# An antibody Fv at the surface of a bacterial ferredoxin

Target ferredoxin: MQVYKGLNYGGSEWTPKFVASIDPEKCIGCGRCVKVCSQGVLGFGYLDDGEEDRMRASIANKDKCIGCRACGMTCVKKAYSFEPKAV

Starting Fv, heavy and light variable domains: VH: QVQLVQSGAEVKKPGASVKVSCKASGYTNTNQFVSWVRQAPGQGIEWMGWINPIYDIDNYAQKVQGRVTMTTDRSTSTAYMDLRSLRSDDTAVYYCARPKAGKKRPYFSAHGLAVWGQGTTVTVSS VL: DVVMTQSPLSLPVTLGQPASISCRSSQSLVNEDGQNAFNWFQQRPGQSPRRLIYKASKRDSGVPDRFSGSGSGTDFTLKISRVEAEDVGFYYCMQELGTPLTFGGGTKVEIK

The predicted pose of the binder on its target:
């Protein structure tokens, strides 16, 4: 299977890894990832239907993801998974 | 009974700064995000940003990025919004807002803008 | 940024009659948990905004049952089944799917 490839500044290939999922059981709702994402990919969601929902980080617009993985690097709970994009 | 009480009205000249306070009472804890919005006279509502008081993680609207600092003092249950380099188009009523008090859950999650302060009028004129 | 478009901008109503306000978002507001990250607020003259509806259809505590929210995805409606004098003011929709949080332009409800 072919996947999207990029070049770094020096011309070497690398494979962008795009946000795939955020584990709601690991997420503590801190907001670090939302702040670090400059592309507006992330927001917040809710786990329960009650008055006191548990807030979690959520993928708001995956189409804006550039595959930099900054969100995963800042996550202290290691809640993120990433995948390459098929071509 | 949960309540957000803001500091009083301010009149400022262009180029000055304003610091609005927002004191919470009636909450089991004040670990939830504090959001700040503003409403210019006769206009709609504009979000300015929020702060997670546990981790001091802030997120600001691009329009005010670089001019705003949001902080909290957890010992007094008070949030602050400091807006610098004021312009006449910063004239507005400034509101803080928080989720409802967490009675069942000690978690930080809640419904965003459930409880509002009374508003703080900031007038910027030369 | 997610654009929130309200209609109408002004809504003159007769006491005791129904009223309906629409809000459309520039993208779906359904989050990964299957919920609409969408709220309605009321602002009476001279007062702070007050949340009426969260998750598109759930009334906040203390909100009278004449207020109801409906819709999903990009199209949302606030209904007042029988308008009372205290319902005069501005109504705003808001999305909280992502940052920045964005509001509709508002709908002024007034008694004609």
């Amino acid at each position: 299977m072919q996947v999207y490839k990029g070049l770094n500044y020096g011309g070497s290939e690398w494979t962008p890894k795009f946000v795939a999922s955020i584990d709601p059981e690991k997420c503590i709702g801190c907001g670090r990832c939302v702040k670090v994402c400059s592309q507006g990919v992330l927001g917040f969601g809710y786990l329960d239907d009650g008055e006191e929902d548990r807030m979690r980080a959520s993928i708001a617009n995956k189409d804006k993801c550039i595959g930099c993985r900054a969100c995963g690097m800042t996550c202290v709970k290691k809640a993120y998974s990433f995948e390459p994009k098929a071509v | 009974q949960v309540q957000l009480v803001q500091s009083g009205a301010e009149v400022k000249k262009p180029g000055a700064s304003v610091k609005v306070s927002c004191k919470a009472s009636g909450y089991t804890n004040t670990n939830q995000f504090v959001s700040w919005v503003r409403q210019a006279p006769g206009q709609g509502i504009e979000w300015m940003g929020w702060i997670n008081p546990i981790y001091d993680i802030d997120n600001y609207a691009q329009k005010v990025q670089g001019r705003v600092t949001m902080t909290t003092d957890r010992s007094t249950s008070t949030a602050y919004m400091d807006l610098r380099s004021l312009r006449s188009d910063d004239t507005a009523v400034y509101y803080c807002a928080r989720p409802k008090a967490g009675k069942k859950r000690p978690y930080f999650s809640a419904h965003g803008l459930a409880v509002w302060g009374q508003g703080t009028t900031v007038t910027v004129s030369s | 940024d997610v654009v929130m478009t309200q209609s109408p901008l002004s809504l003159p109503v007769t006491l005791g009659q129904p009223a309906s306000i629409s809000c459309r978002s520039s993208q779906s507001l359904v989050n990964e948990d299957g919920q609409n990250a969408f709220n309605w607020f009321q602002q009476r003259p001279g007062q702070s905004p007050r949340r009426l509806i969260y998750k598109a259809s759930k009334r906040d505590s203390g909100v009278p049952d004449r207020f109801s929210g409906s819709g999903s995805g990009t199209d949302f409606t606030l209904k007042i089944s029988r308008v009372e004098a205290e319902d005069v003011g501005f109504y705003y929709c808001m999305q909280e799917l992502g940052t920045p949080l964005t509001f509709g332009g508002g709908t002024k409800v007034e008694i004609k």

The site took in the target's loop at Ile28 to Gly31, the helix bearing Arg32 and Lys35, and the strands and loops from Gly40 to Asn61. Antibody residues are labelled heavy or light and numbered sequentially along each chain. Structures and effects alike came from computation, with nothing measured at the bench. Each variant carried one swap and was compared with the working design, the best found up to that point.

## Light CDR1 and heavy CDR2

Changing light glutamate 32 to tryptophan was predicted to destabilize the complex severely. In CDR1, the glutamate had formed a salt bridge with target Arg56, hydrogen-bonded to Ser58 and the Ile59 backbone, and rested against both. The bulky, uncharged indole could not reproduce that network, and no reliable binding pose emerged.

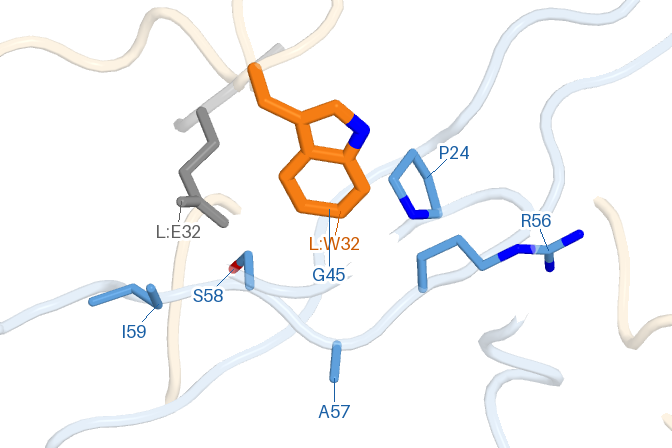
Light glutamate 32 to tryptophan near target Arg56, Ser58 and Ile59, with the old side chain gray, the new one orange and target residues blue. In every panel, a dashed line is a polar contact in that particular model; the discussion ignores those that don't recur across predictions.

Next door, light asparagine 31 to histidine was expected to reduce affinity. The asparagine had only grazed target Gly45 and Tyr46, whereas the histidine packed against Gly45. However, light Glu32 lost its bond to the target Ile59 backbone, and heavy Arg105 came close to the like-charged target Arg54. These shifts may have outweighed the added packing.

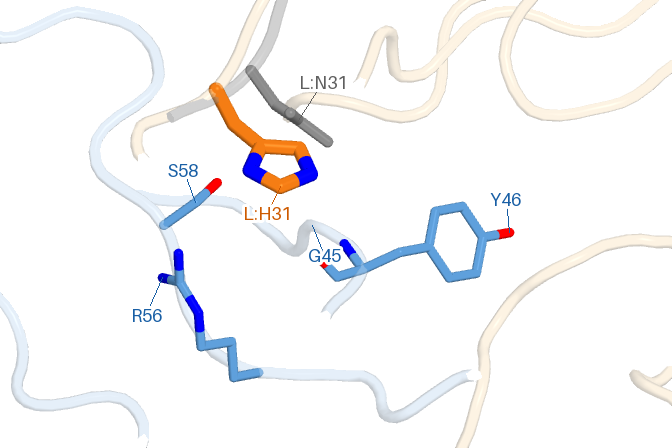
Light asparagine 31 to histidine beside target Gly45 and Tyr46.

With light glutamate 32 changed to leucine, predicted affinity fell sharply. Again the antibody found no dependable pose. Leucine is much closer to glutamate in size than tryptophan is, which suggested that the missing carboxylate mattered more than bulk.

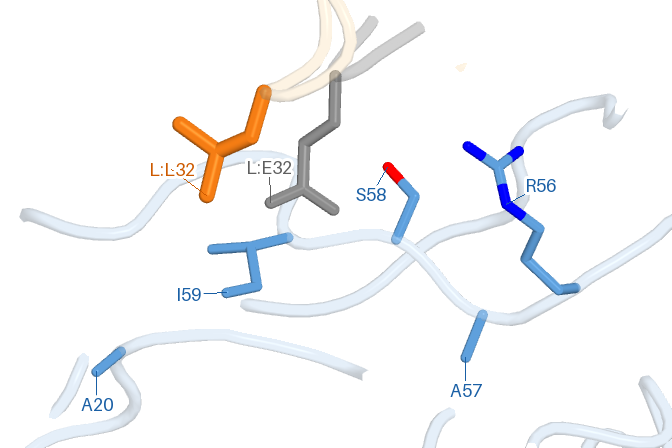
Light glutamate 32 to leucine near target Arg56, Ser58 and Ile59.

Heavy tryptophan 50 to valine, in CDR2, was predicted to be strongly destabilizing. The indole had lain against target Phe44, and without it the complex could not be modelled with confidence. Valine, though hydrophobic, was probably too short to cover that aromatic ring.

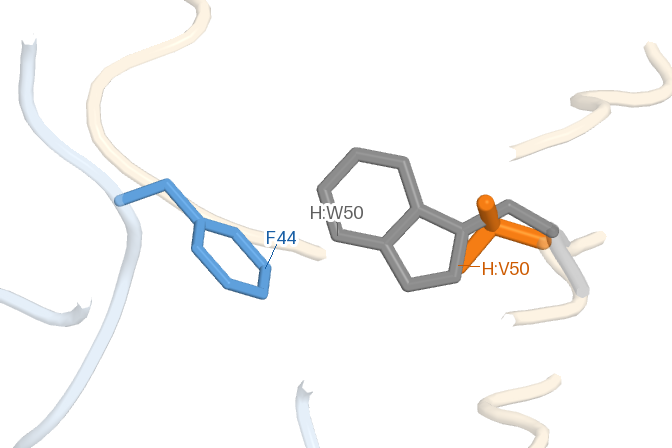
Heavy tryptophan 50 to valine near target Phe44, with the variant laid onto the earlier design's pose.

Light aspartate 33 to asparagine lowered the expected affinity. The amide kept the hydrogen bond to the target Tyr46 backbone, but packing on that residue was lost and the salt bridge with target Arg56 became a neutral hydrogen bond. Since the two side chains are almost the same shape, the charge was probably what counted.

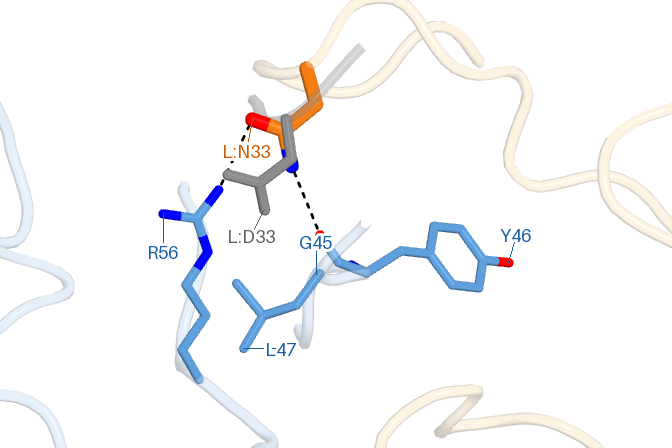
Light aspartate 33 to asparagine beside target Tyr46 and Arg56.

Replacing heavy isoleucine 57 with threonine was also predicted to destabilize the complex. This CDR2 isoleucine had leaned on target Gly31, Arg32 and Lys35. Threonine added a hydrogen bond to the target Cys30 backbone but no longer reached Lys35, apparently a poor exchange for nonpolar contact along the helix. The starting Fv remained the working design.

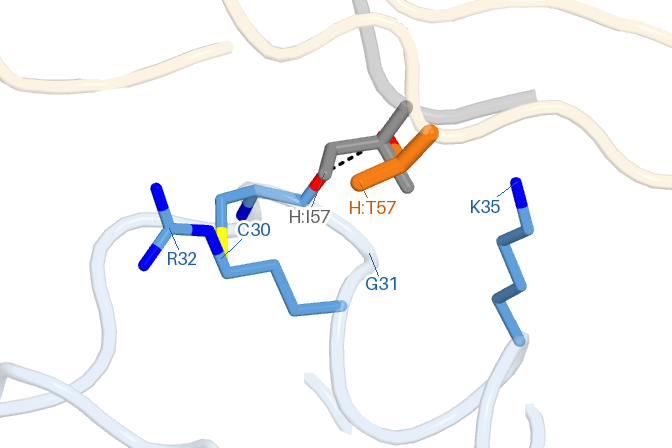
Heavy isoleucine 57 to threonine near target Cys30, Gly31, Arg32 and Lys35.

## The CDR3 loops and their neighbours

Light glycine 98 to glutamine was expected to enhance affinity. With no side chain, this CDR3 position had merely brushed target Leu42, Gly43 and Ala60. Glutamine packed on Ala60 and hydrogen-bonded to Asn61 and the Gly40 backbone, while light Asn31 settled against target Gly45. A few contacts lapsed elsewhere, but the long, neutral amide seemed well suited to reaching unused polar groups. This variant became the working design.

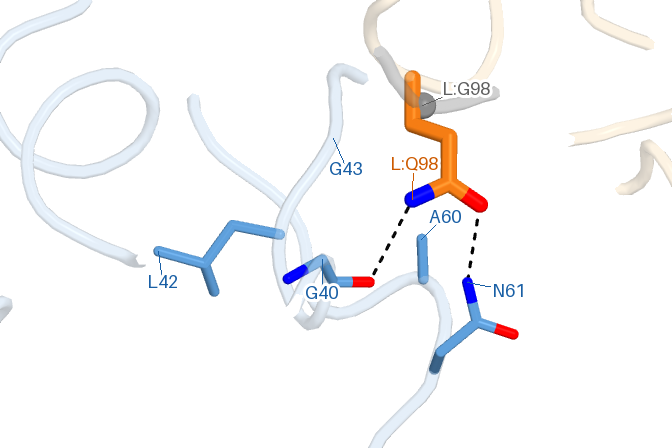
Light glycine 98 to glutamine among target Gly40, Leu42, Gly43, Ala60 and Asn61.

Heavy alanine 110 to proline, in CDR3, reduced the predicted stability of the complex. The alanine had made only glancing contact with target Asp53 and Met55. Proline packed against Tyr46 and Asp53, while light Lys55 and Lys58 lost their salt bridges to target Asp49. The rigid ring may have constrained the loop unfavorably, although the contacts alone did not establish a cause.

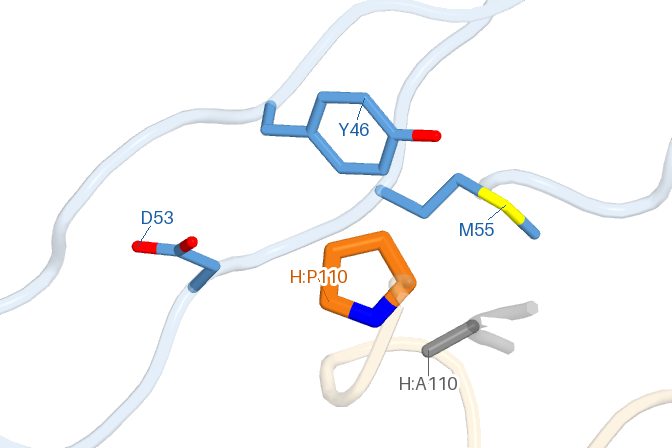
Heavy alanine 110 to proline near target Tyr46, Asp53 and Met55.

A large loss of affinity was predicted for light glutamate 32 to valine. Of the glutamate's interactions, only packing on target Ile59 survived, and neighbouring light Asp33 lost its bond to the target Tyr46 backbone. The carboxylate therefore seemed to help position the loop as well as bind the target directly.

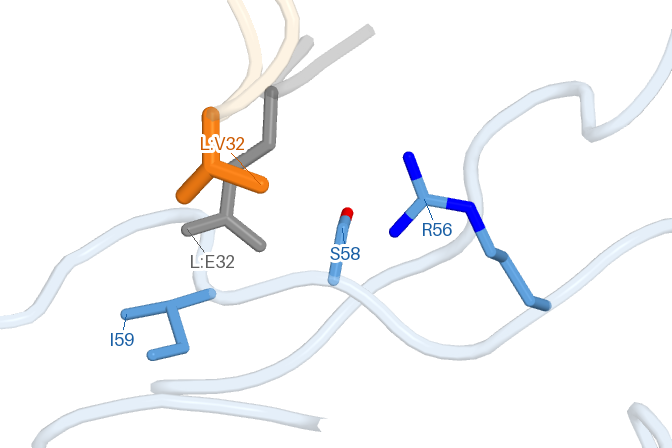
Light glutamate 32 to valine beside target Arg56, Ser58 and Ile59.

Heavy tryptophan 50 to glutamate was predicted to destabilize the complex greatly. As with valine, no credible pose was obtained. A charged group is a poor partner for target Phe44, and the two swaps together pointed to a need for a broad, nonpolar face.

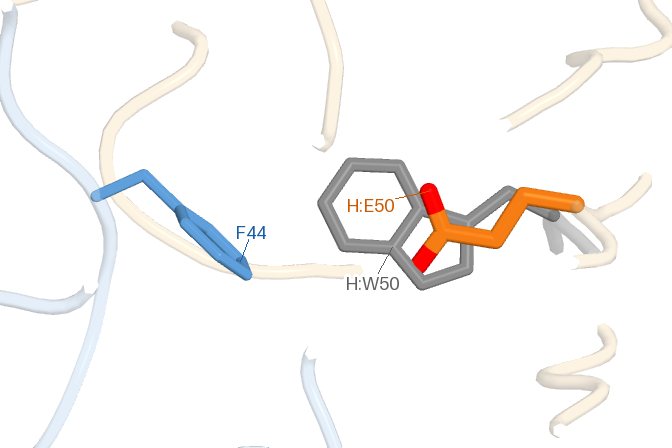
Heavy tryptophan 50 to glutamate near target Phe44.

Swapping light leucine 97 to aspartate cut the expected affinity steeply. This CDR3 leucine had packed on target Ala60 and made a main-chain hydrogen bond with Phe44. Aspartate still touched Ala60, but the main-chain bond disappeared, as did the hold of light Asn31 and Asp33 on target Gly45 and Tyr46. A carboxylate in this nonpolar spot probably unsettled both light-chain loops.

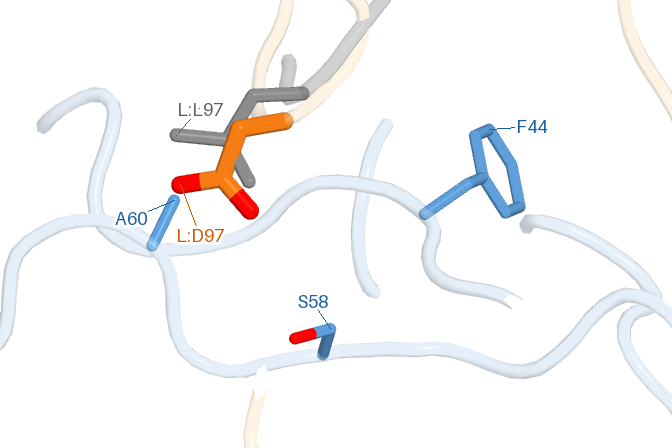
Light leucine 97 to aspartate near target Phe44, Ser58 and Ala60.

## The heavy-chain loops and light CDR1

Heavy lysine 104 to asparagine left predicted affinity essentially unchanged. The CDR3 lysine had rested against target Glu52, whereas asparagine made no lasting contact, and light Lys55 lost its salt bridge to target Asp49. These contacts appeared to contribute little, and the working design kept its lysine.

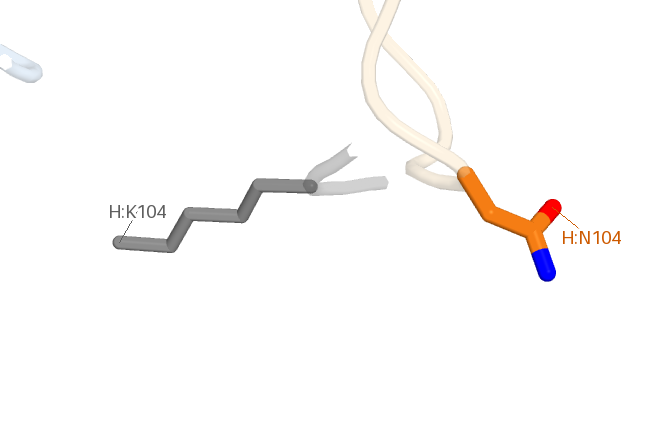
Heavy lysine 104 to asparagine, with the old binder laid onto the new pose and no target residue close enough to be drawn.

Heavy aspartate 58 to glutamine was likewise predicted to be about neutral. In CDR2, a salt bridge with target Lys35 gave way to a hydrogen bond from the antibody backbone to the same residue. Light Lys55 and Lys58 also parted from target Asp49. Such ion pairs may be worth little when water competes well for both partners. The swap was not kept.

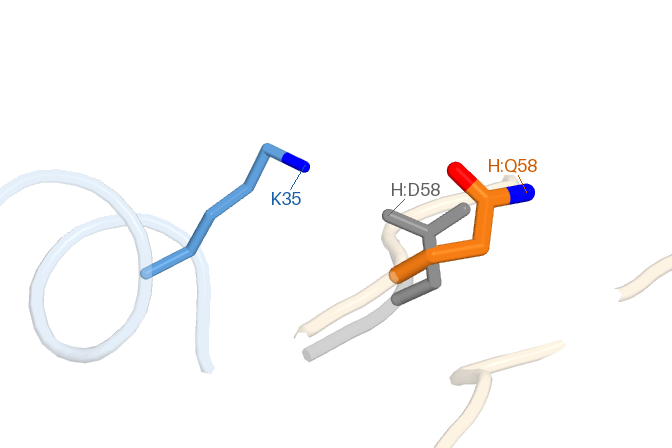
Heavy aspartate 58 to glutamine beside target Lys35.

Heavy proline 106 to aspartate was predicted to stabilize the complex. The proline had made no persistent contact, and the aspartate only skimmed target Ile28, so the gain seemed indirect. Heavy Tyr107 now packed on target Arg54, heavy Phe108 formed a main-chain hydrogen bond with target Ile28, and heavy Phe33 met target Cys30. Removing the proline ring may have freed CDR3 to lie against the surface. The salt bridges from the light chain to target Asp49 were lost once more, yet this variant became the working design.

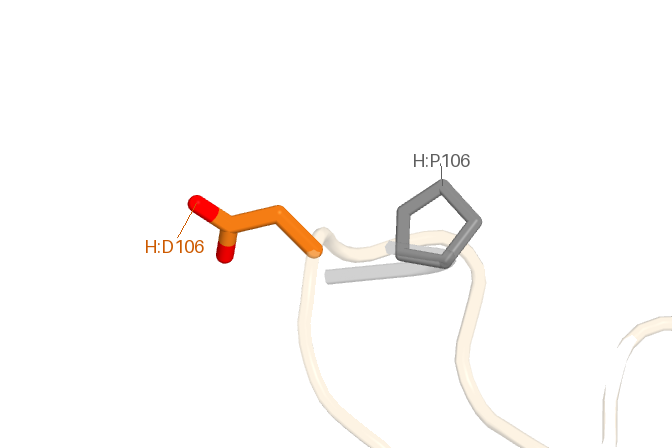
Heavy proline 106 to aspartate, with the old binder laid onto the new pose and no target residue near enough to appear.

Light glutamate 32 to asparagine was expected to reduce affinity drastically. Although polar, the shorter, neutral side chain lost the salt bridge to target Arg56 and the hydrogen bonds to Ser58 and Ile59, retaining only packing on Ile59. Light Asn31 and Asp33 also lost contact with target Gly45. Polarity alone apparently could not replace glutamate's charge and reach.

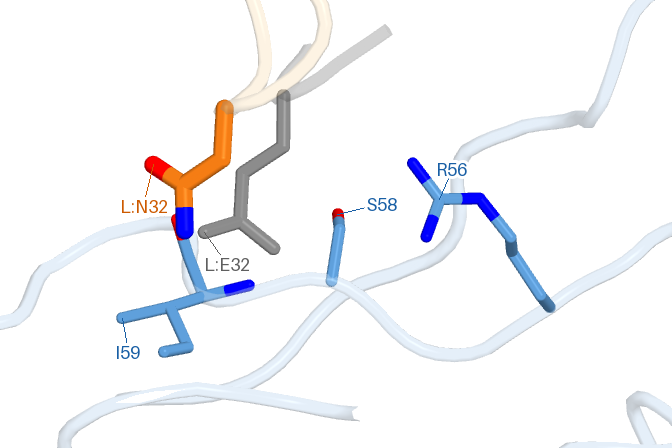
Light glutamate 32 to asparagine near target Arg56, Ser58 and Ile59.

For heavy alanine 110 to methionine, the prediction was severe destabilization. In the current working design, the alanine nestled against target Tyr46, Asp53 and Met55 and shared a main-chain hydrogen bond with Asp53. Methionine packed on Phe44 and Met55 instead, the main-chain bond was lost, and light Glu32 no longer hydrogen-bonded to target Ser58. Taken with the proline result, this suggested a snug site best filled by a small residue.

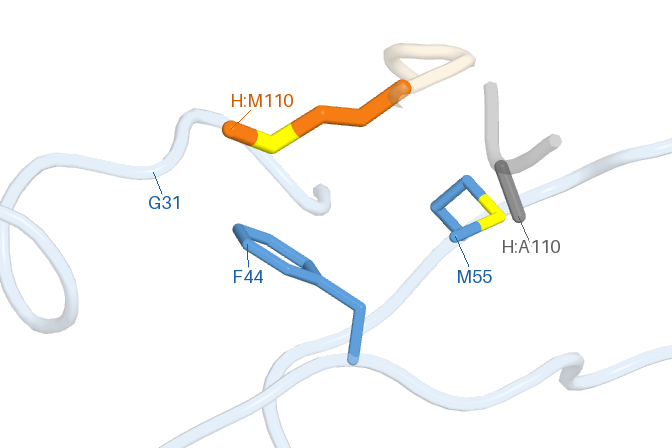
Heavy alanine 110 to methionine near target Gly31, Phe44 and Met55.

Heavy tyrosine 55 to phenylalanine, in CDR2, brought a large predicted drop in affinity. The ring still packed on target Cys30 and now also reached Ile28, and the tyrosine hydroxyl had shown no hydrogen bond to the target. Farther off, light Glu32 lost its bonds to target Ser58, but the local contacts did not explain so large an effect.

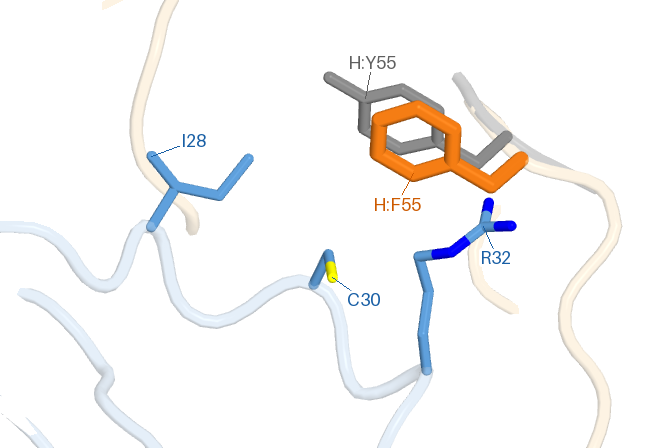
Heavy tyrosine 55 to phenylalanine near target Ile28, Cys30 and Arg32.

## The interface as a whole

The best design carried two swaps, light glycine 98 to glutamine and heavy proline 106 to aspartate. It was predicted to form a much more stable complex than the starting Fv, with moderate confidence in the modelled interface.

Its sequence: VH: QVQLVQSGAEVKKPGASVKVSCKASGYTNTNQFVSWVRQAPGQGIEWMGWINPIYDIDNYAQKVQGRVTMTTDRSTSTAYMDLRSLRSDDTAVYYCARPKAGKKRDYFSAHGLAVWGQGTTVTVSS VL: DVVMTQSPLSLPVTLGQPASISCRSSQSLVNEDGQNAFNWFQQRPGQSPRRLIYKASKRDSGVPDRFSGSGSGTDFTLKISRVEAEDVGFYYCMQELQTPLTFGGGTKVEIK

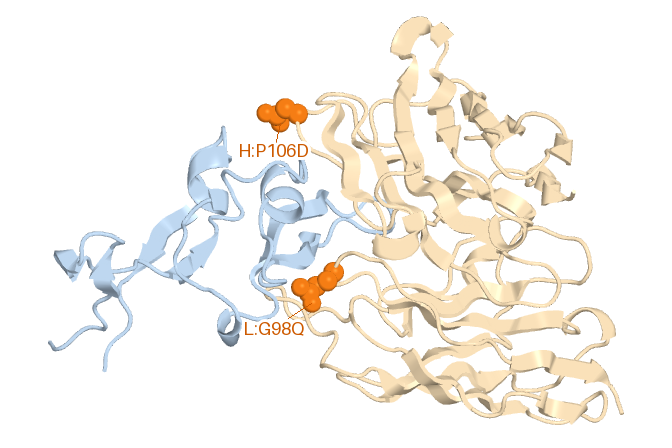
The whole final complex, with the target pale blue, the binder pale orange and side chains that differ from the start shown as orange spheres.

The predictions favored an acidic light CDR1, with light Glu32 and Asp33 converging on target Arg56 and bonding to the nearby backbone. They also favored a broad aromatic at heavy 50 against target Phe44, nonpolar side chains at heavy 57 and light 97, and a small alanine at heavy 110. Gains came from a long amide at light 98, reaching target Gly40 and Asn61, and from aspartate in place of proline at heavy 106, which seemed to let the neighbouring aromatics engage. Heavy Lys104 and the charge of heavy Asp58 looked dispensable.

The changes to avoid, on these predictions, were neutralizing either light CDR1 acid, putting a carboxylate at heavy 50 or light 97, shrinking heavy 50 or 57, enlarging light 31 or heavy 110, and removing the hydroxyl of heavy Tyr55.